An arginine, the second of an adjacent pair, stands at the start of a helix in the target, a RES family NAD+ phosphorylase from Chitinophaga sp. XS-30 (the sequence may cover only one domain). The binding site runs along this helix and takes in nearby loops and the end of the chain. The binder is a three-helix minibinder of 63 residues. All structures and binding effects here are computed, and however reasonable they look, none has been measured.

Target sequence: MDYLKMTITMNLKLHQLSTREYSADPTGFAARFVTGRWHDIGDRCIYTCLRRSQCLIEFSRGGYHFDQELHDMVFTIFDVPGGSLREFAESELPPEWRTWPRPEAARAFGSRILKAADTLVVSFPSAVFPDERIYLINPRHDLIRSVRIMGVENLDTSLYI

Starting binder: DFEKFYKYFKGNLEKVKKFMEPVMELVVKYVKEEGEDDLISIALQILKDIEKELIEFIKEKNS

Predicted starting complex, target first:
């Protein structure tokens, strides 16, 4: 076994929950029209989680998406190079970053990080699920060209007939 | 964004429950498919706490 190959890169499998209209889009275009916890209007980014279930938990907290029908939502699965990742610890974040509604300080912090584009992915602790993390893919970073879309999956609509 | 949230539910507490019920069912299903069954109770408690916060917010705006 080649130890160096085992330690060089680990790609991340990241999941985005969105409407189909905004699925399978590595440009992060839809984010430009809204604010999020870590981005402002005009920023491009893609909010993702390591698990599909976590996407749904994060969605339940996103007030601006309440007018979206669950049966119209899909998962986009991204295969993302893991070697360009910055994980922020809670001690590095603005005070009160976790609050609901989302504080302006977190939005400004994330927007500044996205504009700097030092890494392909930035990661923050989840505001809703302790010990979990969210991952923002930054389309401004040159490595965006190495991001692949592995598929688009409907939510399990069998629950809604 | 507060205004969009309140406008969508229009003070209707049953609408909040109707929004949250399918989310909880889907989360349990995906947690099981992900092999993370130990997280079900924590995930449901988080979602129940979110539901409670939404309900309390609507009650405050209605008063």
């Amino acid at each position: 076994m080649d130890y160096l190959k085992m330690t060089i890169t680990m790609n991340l499998k990241l999941h985005q929950l969105s409407t189909r209209e905004y699925s399978a889009d590595p440009t992060g275009f839809a984010a430009r029209f809204v604010t999020g916890r870590w981005h402002d209007i005009g920023d491009r980014c893609i909010y993702t989680c390591l698990r599909r279930s976590q996407c749904l938990i994060e969605f339940s907290r996103g007030g601006y998406h309440f007018d979206q029908e669950l049966h119209d939502m899909v998962f986009t699965i991204f295969d993302v190079p893991g070697g360009s990742l910055r994980e922020f610890a809670e001690s590095e974040l603005p005070p009160e970053w976790r609050t609901w509604p989302r504080p302006e300080a977190a939005r400004a912090f994330g927007s500044r990080i996205l504009k700097a584009a030092d890494t392909l992915v930035v990661s923050f602790p989840s505001a809703v699920f302790p010990d979990e993390r969210i991952y923002l893919i930054n389309p401004r970073h040159d490595l965006i060209r190495s991001v692949r879309i592995m598929g688009v999956e409907n939510l399990d609509t069998s629950l809604y007939i | 964004d507060f205004e969009k949230f309140y406008k969508y539910f229009k003070g209707n507490l049953e609408k909040v429950k109707k929004f949250m019920e399918p989310v909880m069912e889907l989360v349990v299903k995906y947690v099981k498919e992900e092999g993370e069954d130990d997280l079900i109770s924590i995930a449901l408690q988080i979602l129940k706490d979110i539901e409670k916060e939404l309900i309390e917010f609507i009650k405050e705006k209605n008063s």

Each candidate makes changes to the running best, initially the starting binder, and is compared with it. The first combines Y8F, E34Q and L47Y. Binder Y8 lies against target F66 and D67 and hydrogen-bonds to the F66 backbone, while L47 touches target I57. E34 forms a salt bridge with target R51 and hydrogen bonds with S53 and the backbone of R52 and S53. Predicted binding is much weaker. F8 keeps only F66, Q34 only a hydrogen bond to R52, and Y47 moves to S60. The lost polar contacts may matter, but no single change can be blamed.

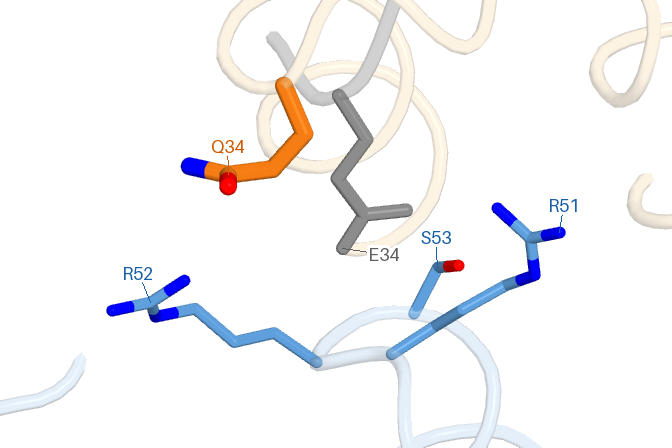
E34Q beside target R51, R52 and S53, with the old side chain gray, the new one orange and target residues blue. In every panel, a dashed line is a polar contact in that particular model; the text goes by what most predictions agree on, which may be fewer bonds.

The second candidate carries D1T, V31L and E53H. Binder D1 and V31 only graze target R102 and S53, respectively, and binder E53 forms a salt bridge with target R61. Predicted binding is essentially unchanged. T1 stays peripheral, L31 settles against S53, and H53 gives up the bridge, which seems dispensable unless the other changes compensate.

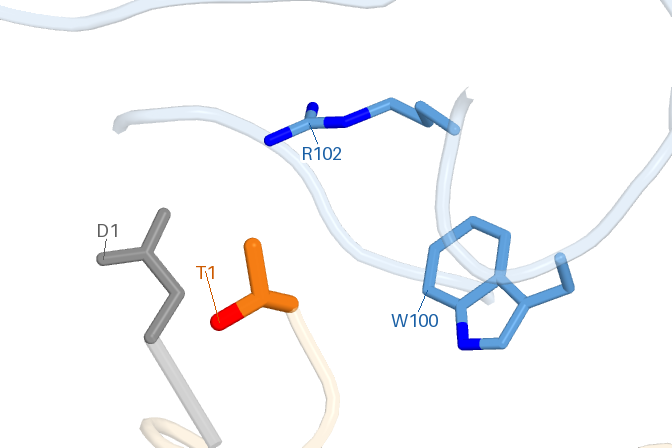
D1T near target W100 and R102, with the old binder superposed on the new pose.

E34L alone puts a hydrocarbon in place of the glutamate that engages target R51, R52 and S53. It is expected to hurt badly, and the model can no longer place the binder reliably. Leucine offers neither a charge for the arginines nor an acceptor for the backbone NH groups at the start of the helix, so this polar patch probably anchors the binder.

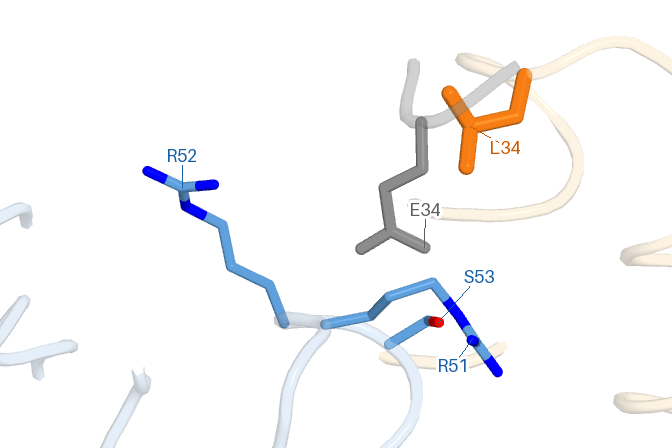
E34L, overlaid on the earlier design's pose, with target R51, R52 and S53.

Next come E25V, L26F and A43P. Binder L26 rests on target L155, D156 and L159, while E25 brushes L159 and A43 brushes I57. This is a far poorer predicted binder. V25 has no lasting contact, although F26 spreads to target L70, T157 and Y160 and P43 reaches F129. The contacts do not explain the loss; a proline straining helix 3 is one possibility.

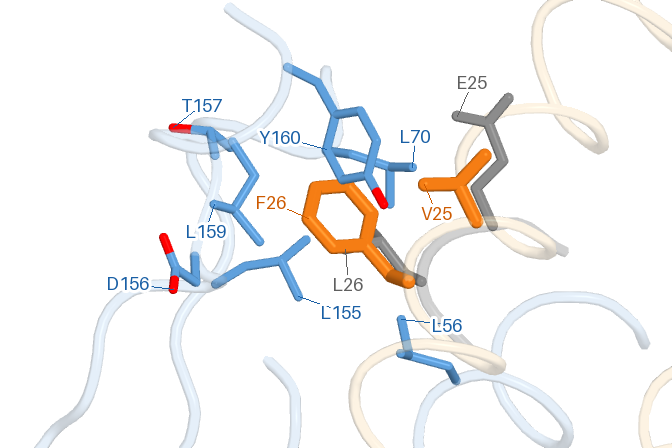
L26F and E25V among target L56, L70, L155, D156, T157, L159 and Y160.

L26I gives an isomer of the leucine that lies on target L155, D156 and L159. It scores about level with the running best. I26 touches L56, L155 and T157, apparently exchanging one set of largely hydrophobic contacts for a comparable one. The starting binder remains the running best.

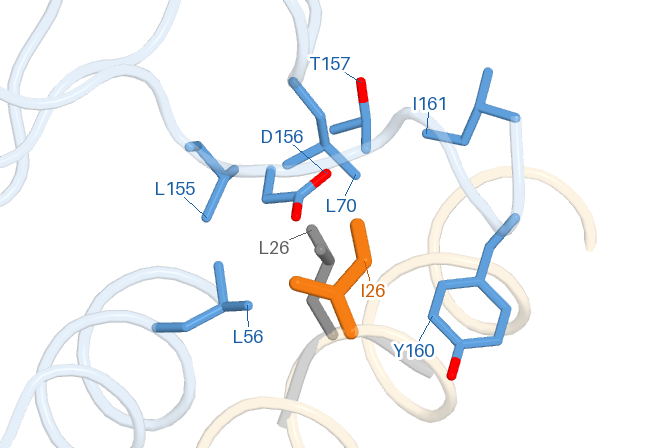
L26I with nearby target residues, including L56, L155 and T157.

The sixth candidate joins P22I, V23I and A43Q. In helix 2, binder P22 touches target L70 and Y160 and V23 touches L70; in helix 3, A43 hardly reaches I57. Predicted binding is stronger, and all three changes are carried forward. The binder shifts, bringing I22 onto target L159, I23 onto F59, and Q43 onto I57 and F129. Larger side chains may fill the interface better, and removing proline may steady helix 2, but their contributions cannot be separated.

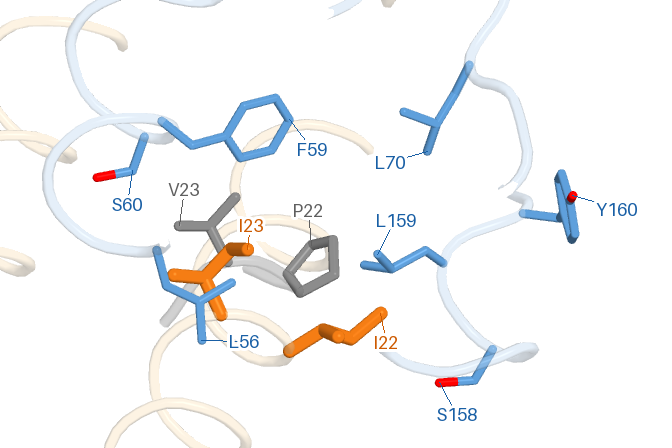
V23I and P22I with nearby target residues, including F59, L70, L159 and Y160.

E34D shortens the acid that, in this pose, leans on target R51 and hydrogen-bonds to S53 and the backbone of R52 and S53. The change is predicted to be advantageous and enters the running best. D34 replaces those contacts with a salt bridge to R52, and binder I23 gains target L56 while leaving F59. Taken with the glutamine and leucine variants, this suggests that the site favors a negative charge, with the shorter reach suiting this pose.

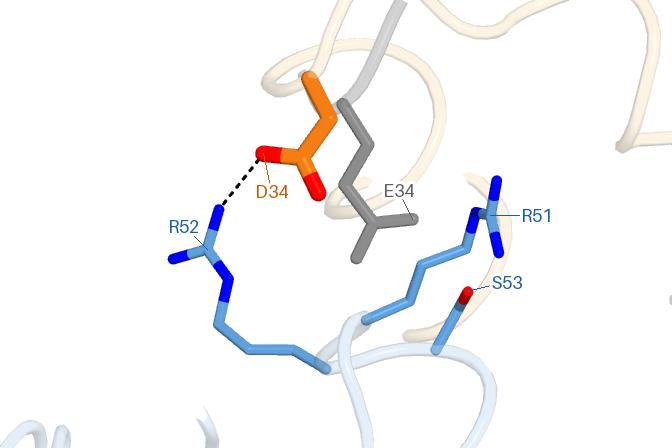
E34D beside target R51, R52 and S53.

V31T adds a hydroxyl to a binder position in faint contact with target S53. It is predicted to be tolerated, without a gain, and is not kept. T31 hydrogen-bonds to S53, but such a bond may do little more than replace one with water.

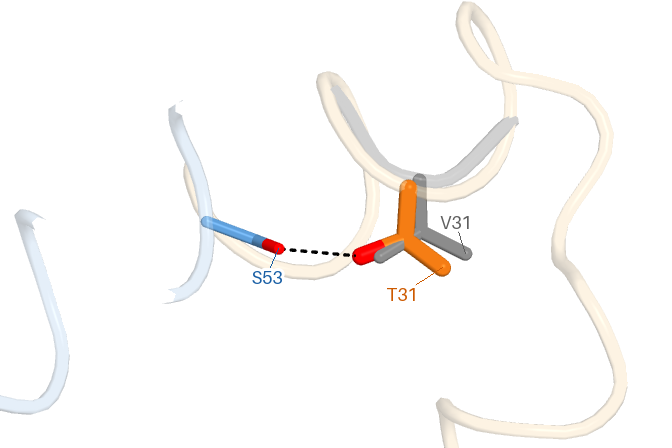
V31T next to target S53.

F5I replaces a helix 1 ring that lies across target S60, R61, G62 and F66. The candidate is a better predicted binder and becomes the running best. I5 retains only G62 and F66, but binder K4 regains a salt bridge to target D67, and Y8 hydrogen-bonds to the L70 backbone. The smaller side chain probably lets helix 1 seat more comfortably along this loop.

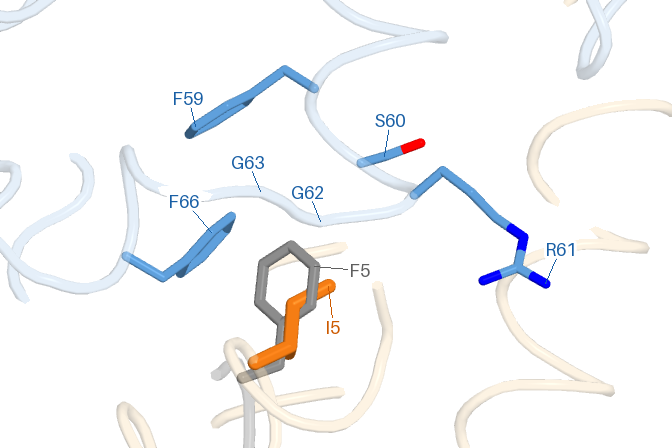
F5I against target F59, S60, R61, G62, G63 and F66.

L47K puts a charge where binder leucine meets target I57. Predicted binding is much weaker. K47 finds no stable partner, and the K4 salt bridge and Y8 hydrogen bond disappear too. Lysine is probably a poor match for the nonpolar I57 surface, and its loss of grip may unsettle the rest of the binder.

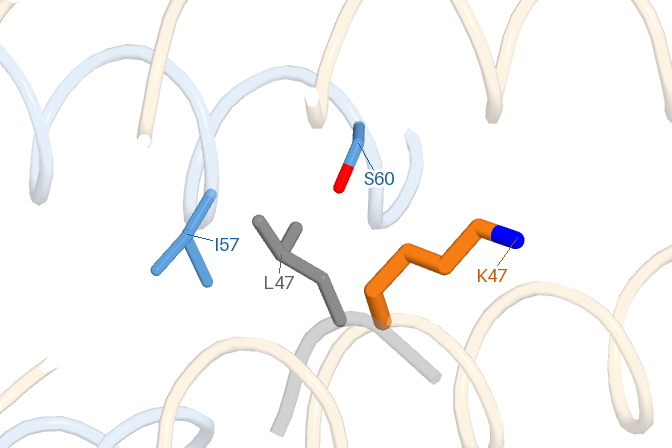
L47K near target I57 and S60.

The eleventh candidate has F2Q, K4P and E53L. Binder F2 rests on target R61, K4 touches G63 and pairs with D67, and E53 now only skims R61. Together the changes are predicted to be severely damaging. Q2 and L53 reach target W100, but P4 merely grazes F66 and binder Y8 loses target L70. The missing salt bridge and a proline in helix 1 are plausible causes, though neither is tested alone.

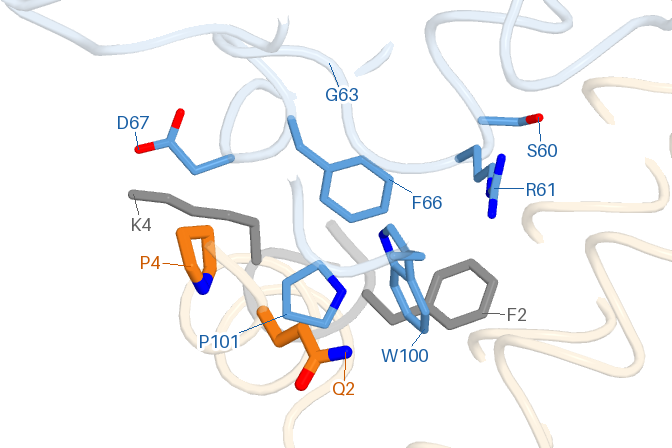
K4P and F2Q with nearby target residues, including R61, F66, D67 and W100.

I23F, Y30E and E33F all fall in helix 2. Binder I23 contacts target L56, F59 and L159; Y30 sits among R52, L56, F75 and L155; and E33 pairs with R52 while lying near the like-charged D156. The set is expected to hurt greatly, and no dependable binding arrangement emerges. Crowding at position 23, a charge in place of the ring at 30 and the lost acid at 33 could each contribute.

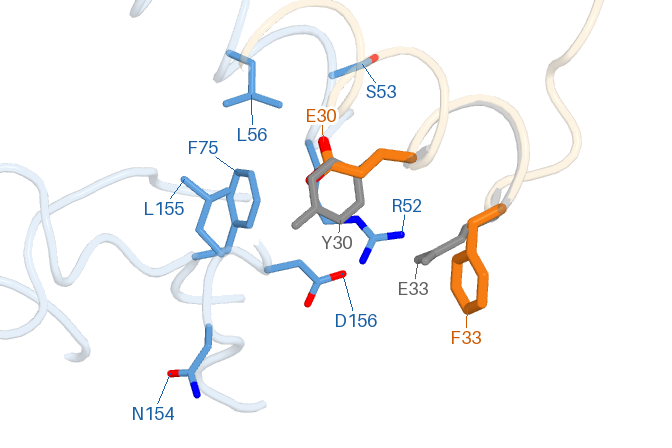
Y30E and E33F, overlaid on the earlier design's pose, with target residues including R52, L56, F75 and D156.

I42Y enlarges a helix 3 residue that leans on target F129. Predicted binding stays about the same, so isoleucine remains. Y42 keeps F129 and adds a hydrogen bond to the target's P130 backbone, while binder L39 loses target R51. The gain and loss may cancel.

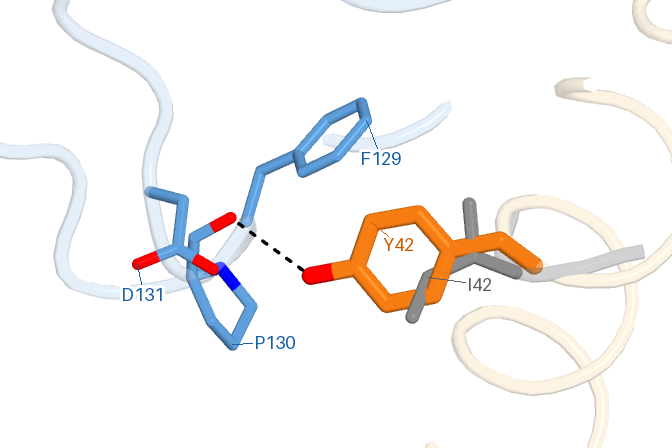
I42Y beside target F129, P130 and D131.

F2M, I5L and F9M rework one face of helix 1, where F2 touches target R61, I5 touches G62 and F66, and F9 touches I161. The candidate scores below the running best in predicted binding. The pose moves, none of the new side chains holds a contact, and binder K4 loses its bridge to target D67. Hydrophobic character alone seems insufficient to seat this helix; shape probably matters too.

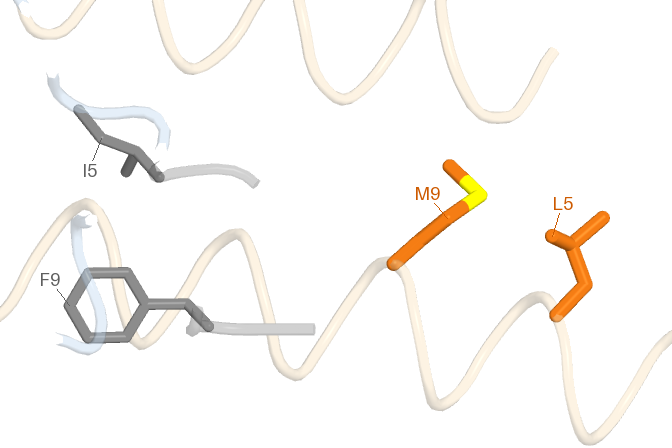
I5L and F9M, with the old binder superposed on the new pose and no target residues drawn.

Another candidate brings together Y8G, F9Y and Y30R. Binder Y8 touches target F66 and L70 and bonds to the L70 backbone, F9 meets I161, and Y30 lies among R52, L56, F75 and L155. It is a much poorer predicted binder, and its placement is uncertain. Glycine removes a whole side chain and tends to loosen helices, while R30 would put a positive charge beside target R52. Either could account for the result.

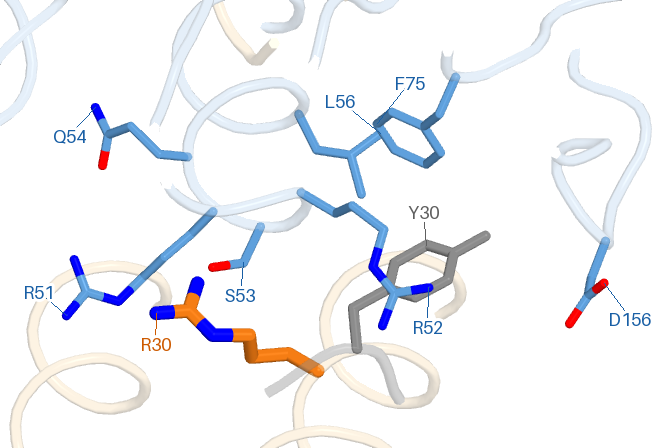
Y30R, overlaid on the earlier design's pose, with target residues including R51, R52, L56 and F75.

E33D shortens the binder acid that pairs with target R52 and lies close to D156. The change is predicted to be neutral and is not adopted. D33 scarcely reaches R52, which suggests that this salt bridge adds little, perhaps because binder D34 already serves the same arginine.

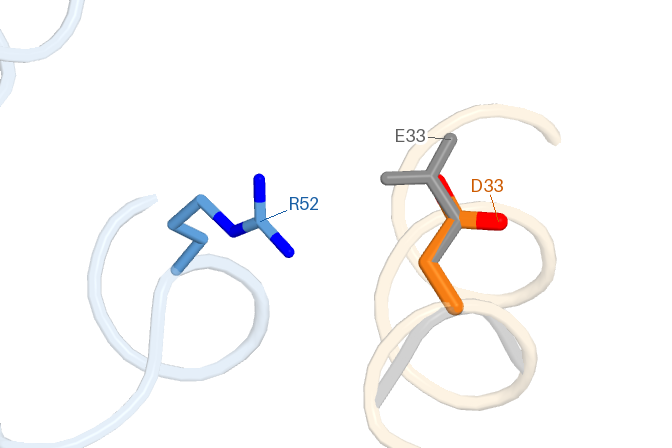
E33D near target R52.

Y8F and L26I return, now with E36I. Binder Y8 holds target F66 and L70, including its backbone hydrogen bond; L26 touches L56 and L155; and E36 forms a salt bridge with R51. Predicted binding is far weaker. F8 slides toward target D67 and Q68, I26 touches L56 and Y160, and I36 meets R51 without charge pairing. Binder K4 also loses its bridge. Since L26I alone was tolerated in an earlier design, suspicion falls on the lost hydroxyl and acid.

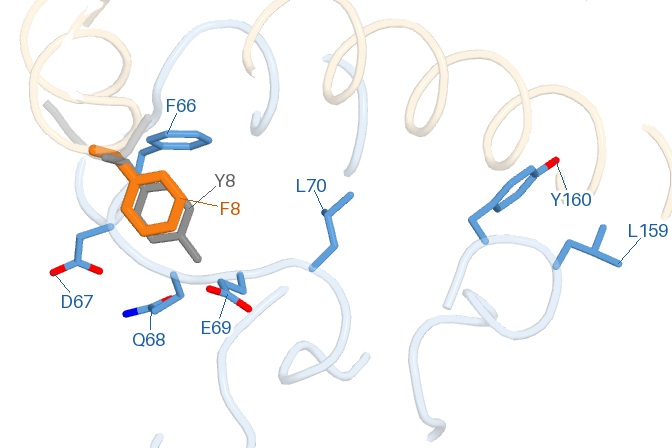
Y8F with nearby target residues, including F66, D67, Q68 and L70.

M20R replaces a binder methionine resting on target S60. It is expected to make little difference and is not kept. R20 hydrogen-bonds to both the side chain and the backbone of S60, seemingly an even exchange for the methionine's packing.

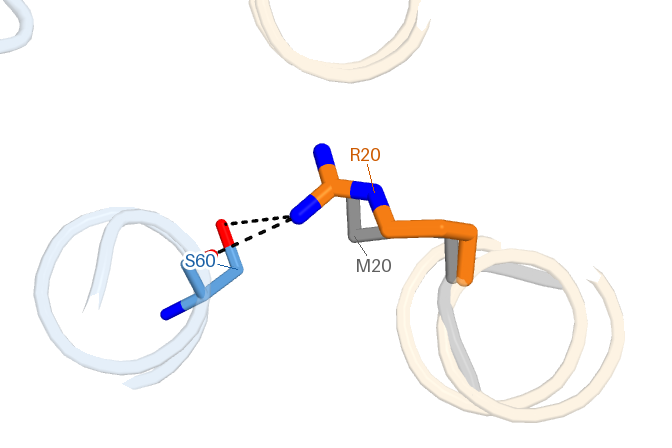
M20R next to target S60.

The best design overall is the ninth candidate, which carries F5I, P22I, V23I, E34D and A43Q. It is a far better predicted binder than the start, and its interface is modelled with confidence.

Final binder: DFEKIYKYFKGNLEKVKKFMEIIMELVVKYVKEDGEDDLISIQLQILKDIEKELIEFIKEKNS

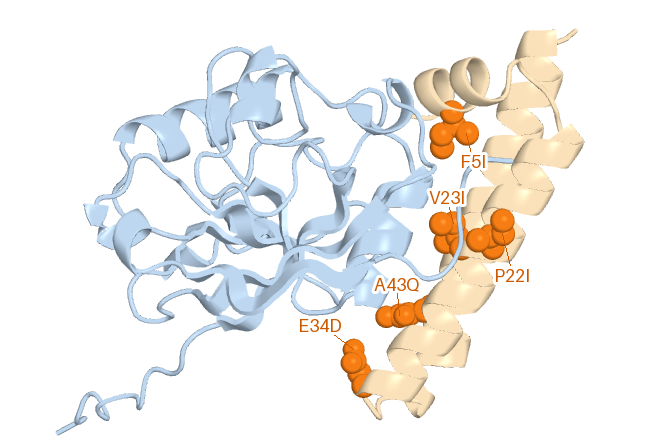
The final complex, with the target pale blue, the binder pale orange and side chains that differ from the start as orange spheres.

Against this target, the predictions favor a hydrophobic helix face with acids at one end. The clearest preferences are an acid at binder position 34, best as aspartate facing target R52, and a nonpolar leucine at 47 against I57. Between target L56, F59, L155 and L159, they favor aliphatic residues at 22, 23 and 26, flanked by F19 and Y30, with Q43 reaching target S53 and I57. Much of that support comes from combined changes.

In helix 1, the predictions prefer isoleucine to phenylalanine at 5, apparently because it lets K4 reach target D67 and Y8 reach the L70 backbone. They also lean toward keeping E36 opposite R51. Positions 20, 31, 33 and 42 accept the substitutions tried singly, though added hydrogen bonds there bring no predicted gain. The predictions argue against leucine at 34 and lysine at 47 and, less directly, against a charge at 30, removal of the Y8 hydroxyl, and new prolines or glycines within the helices.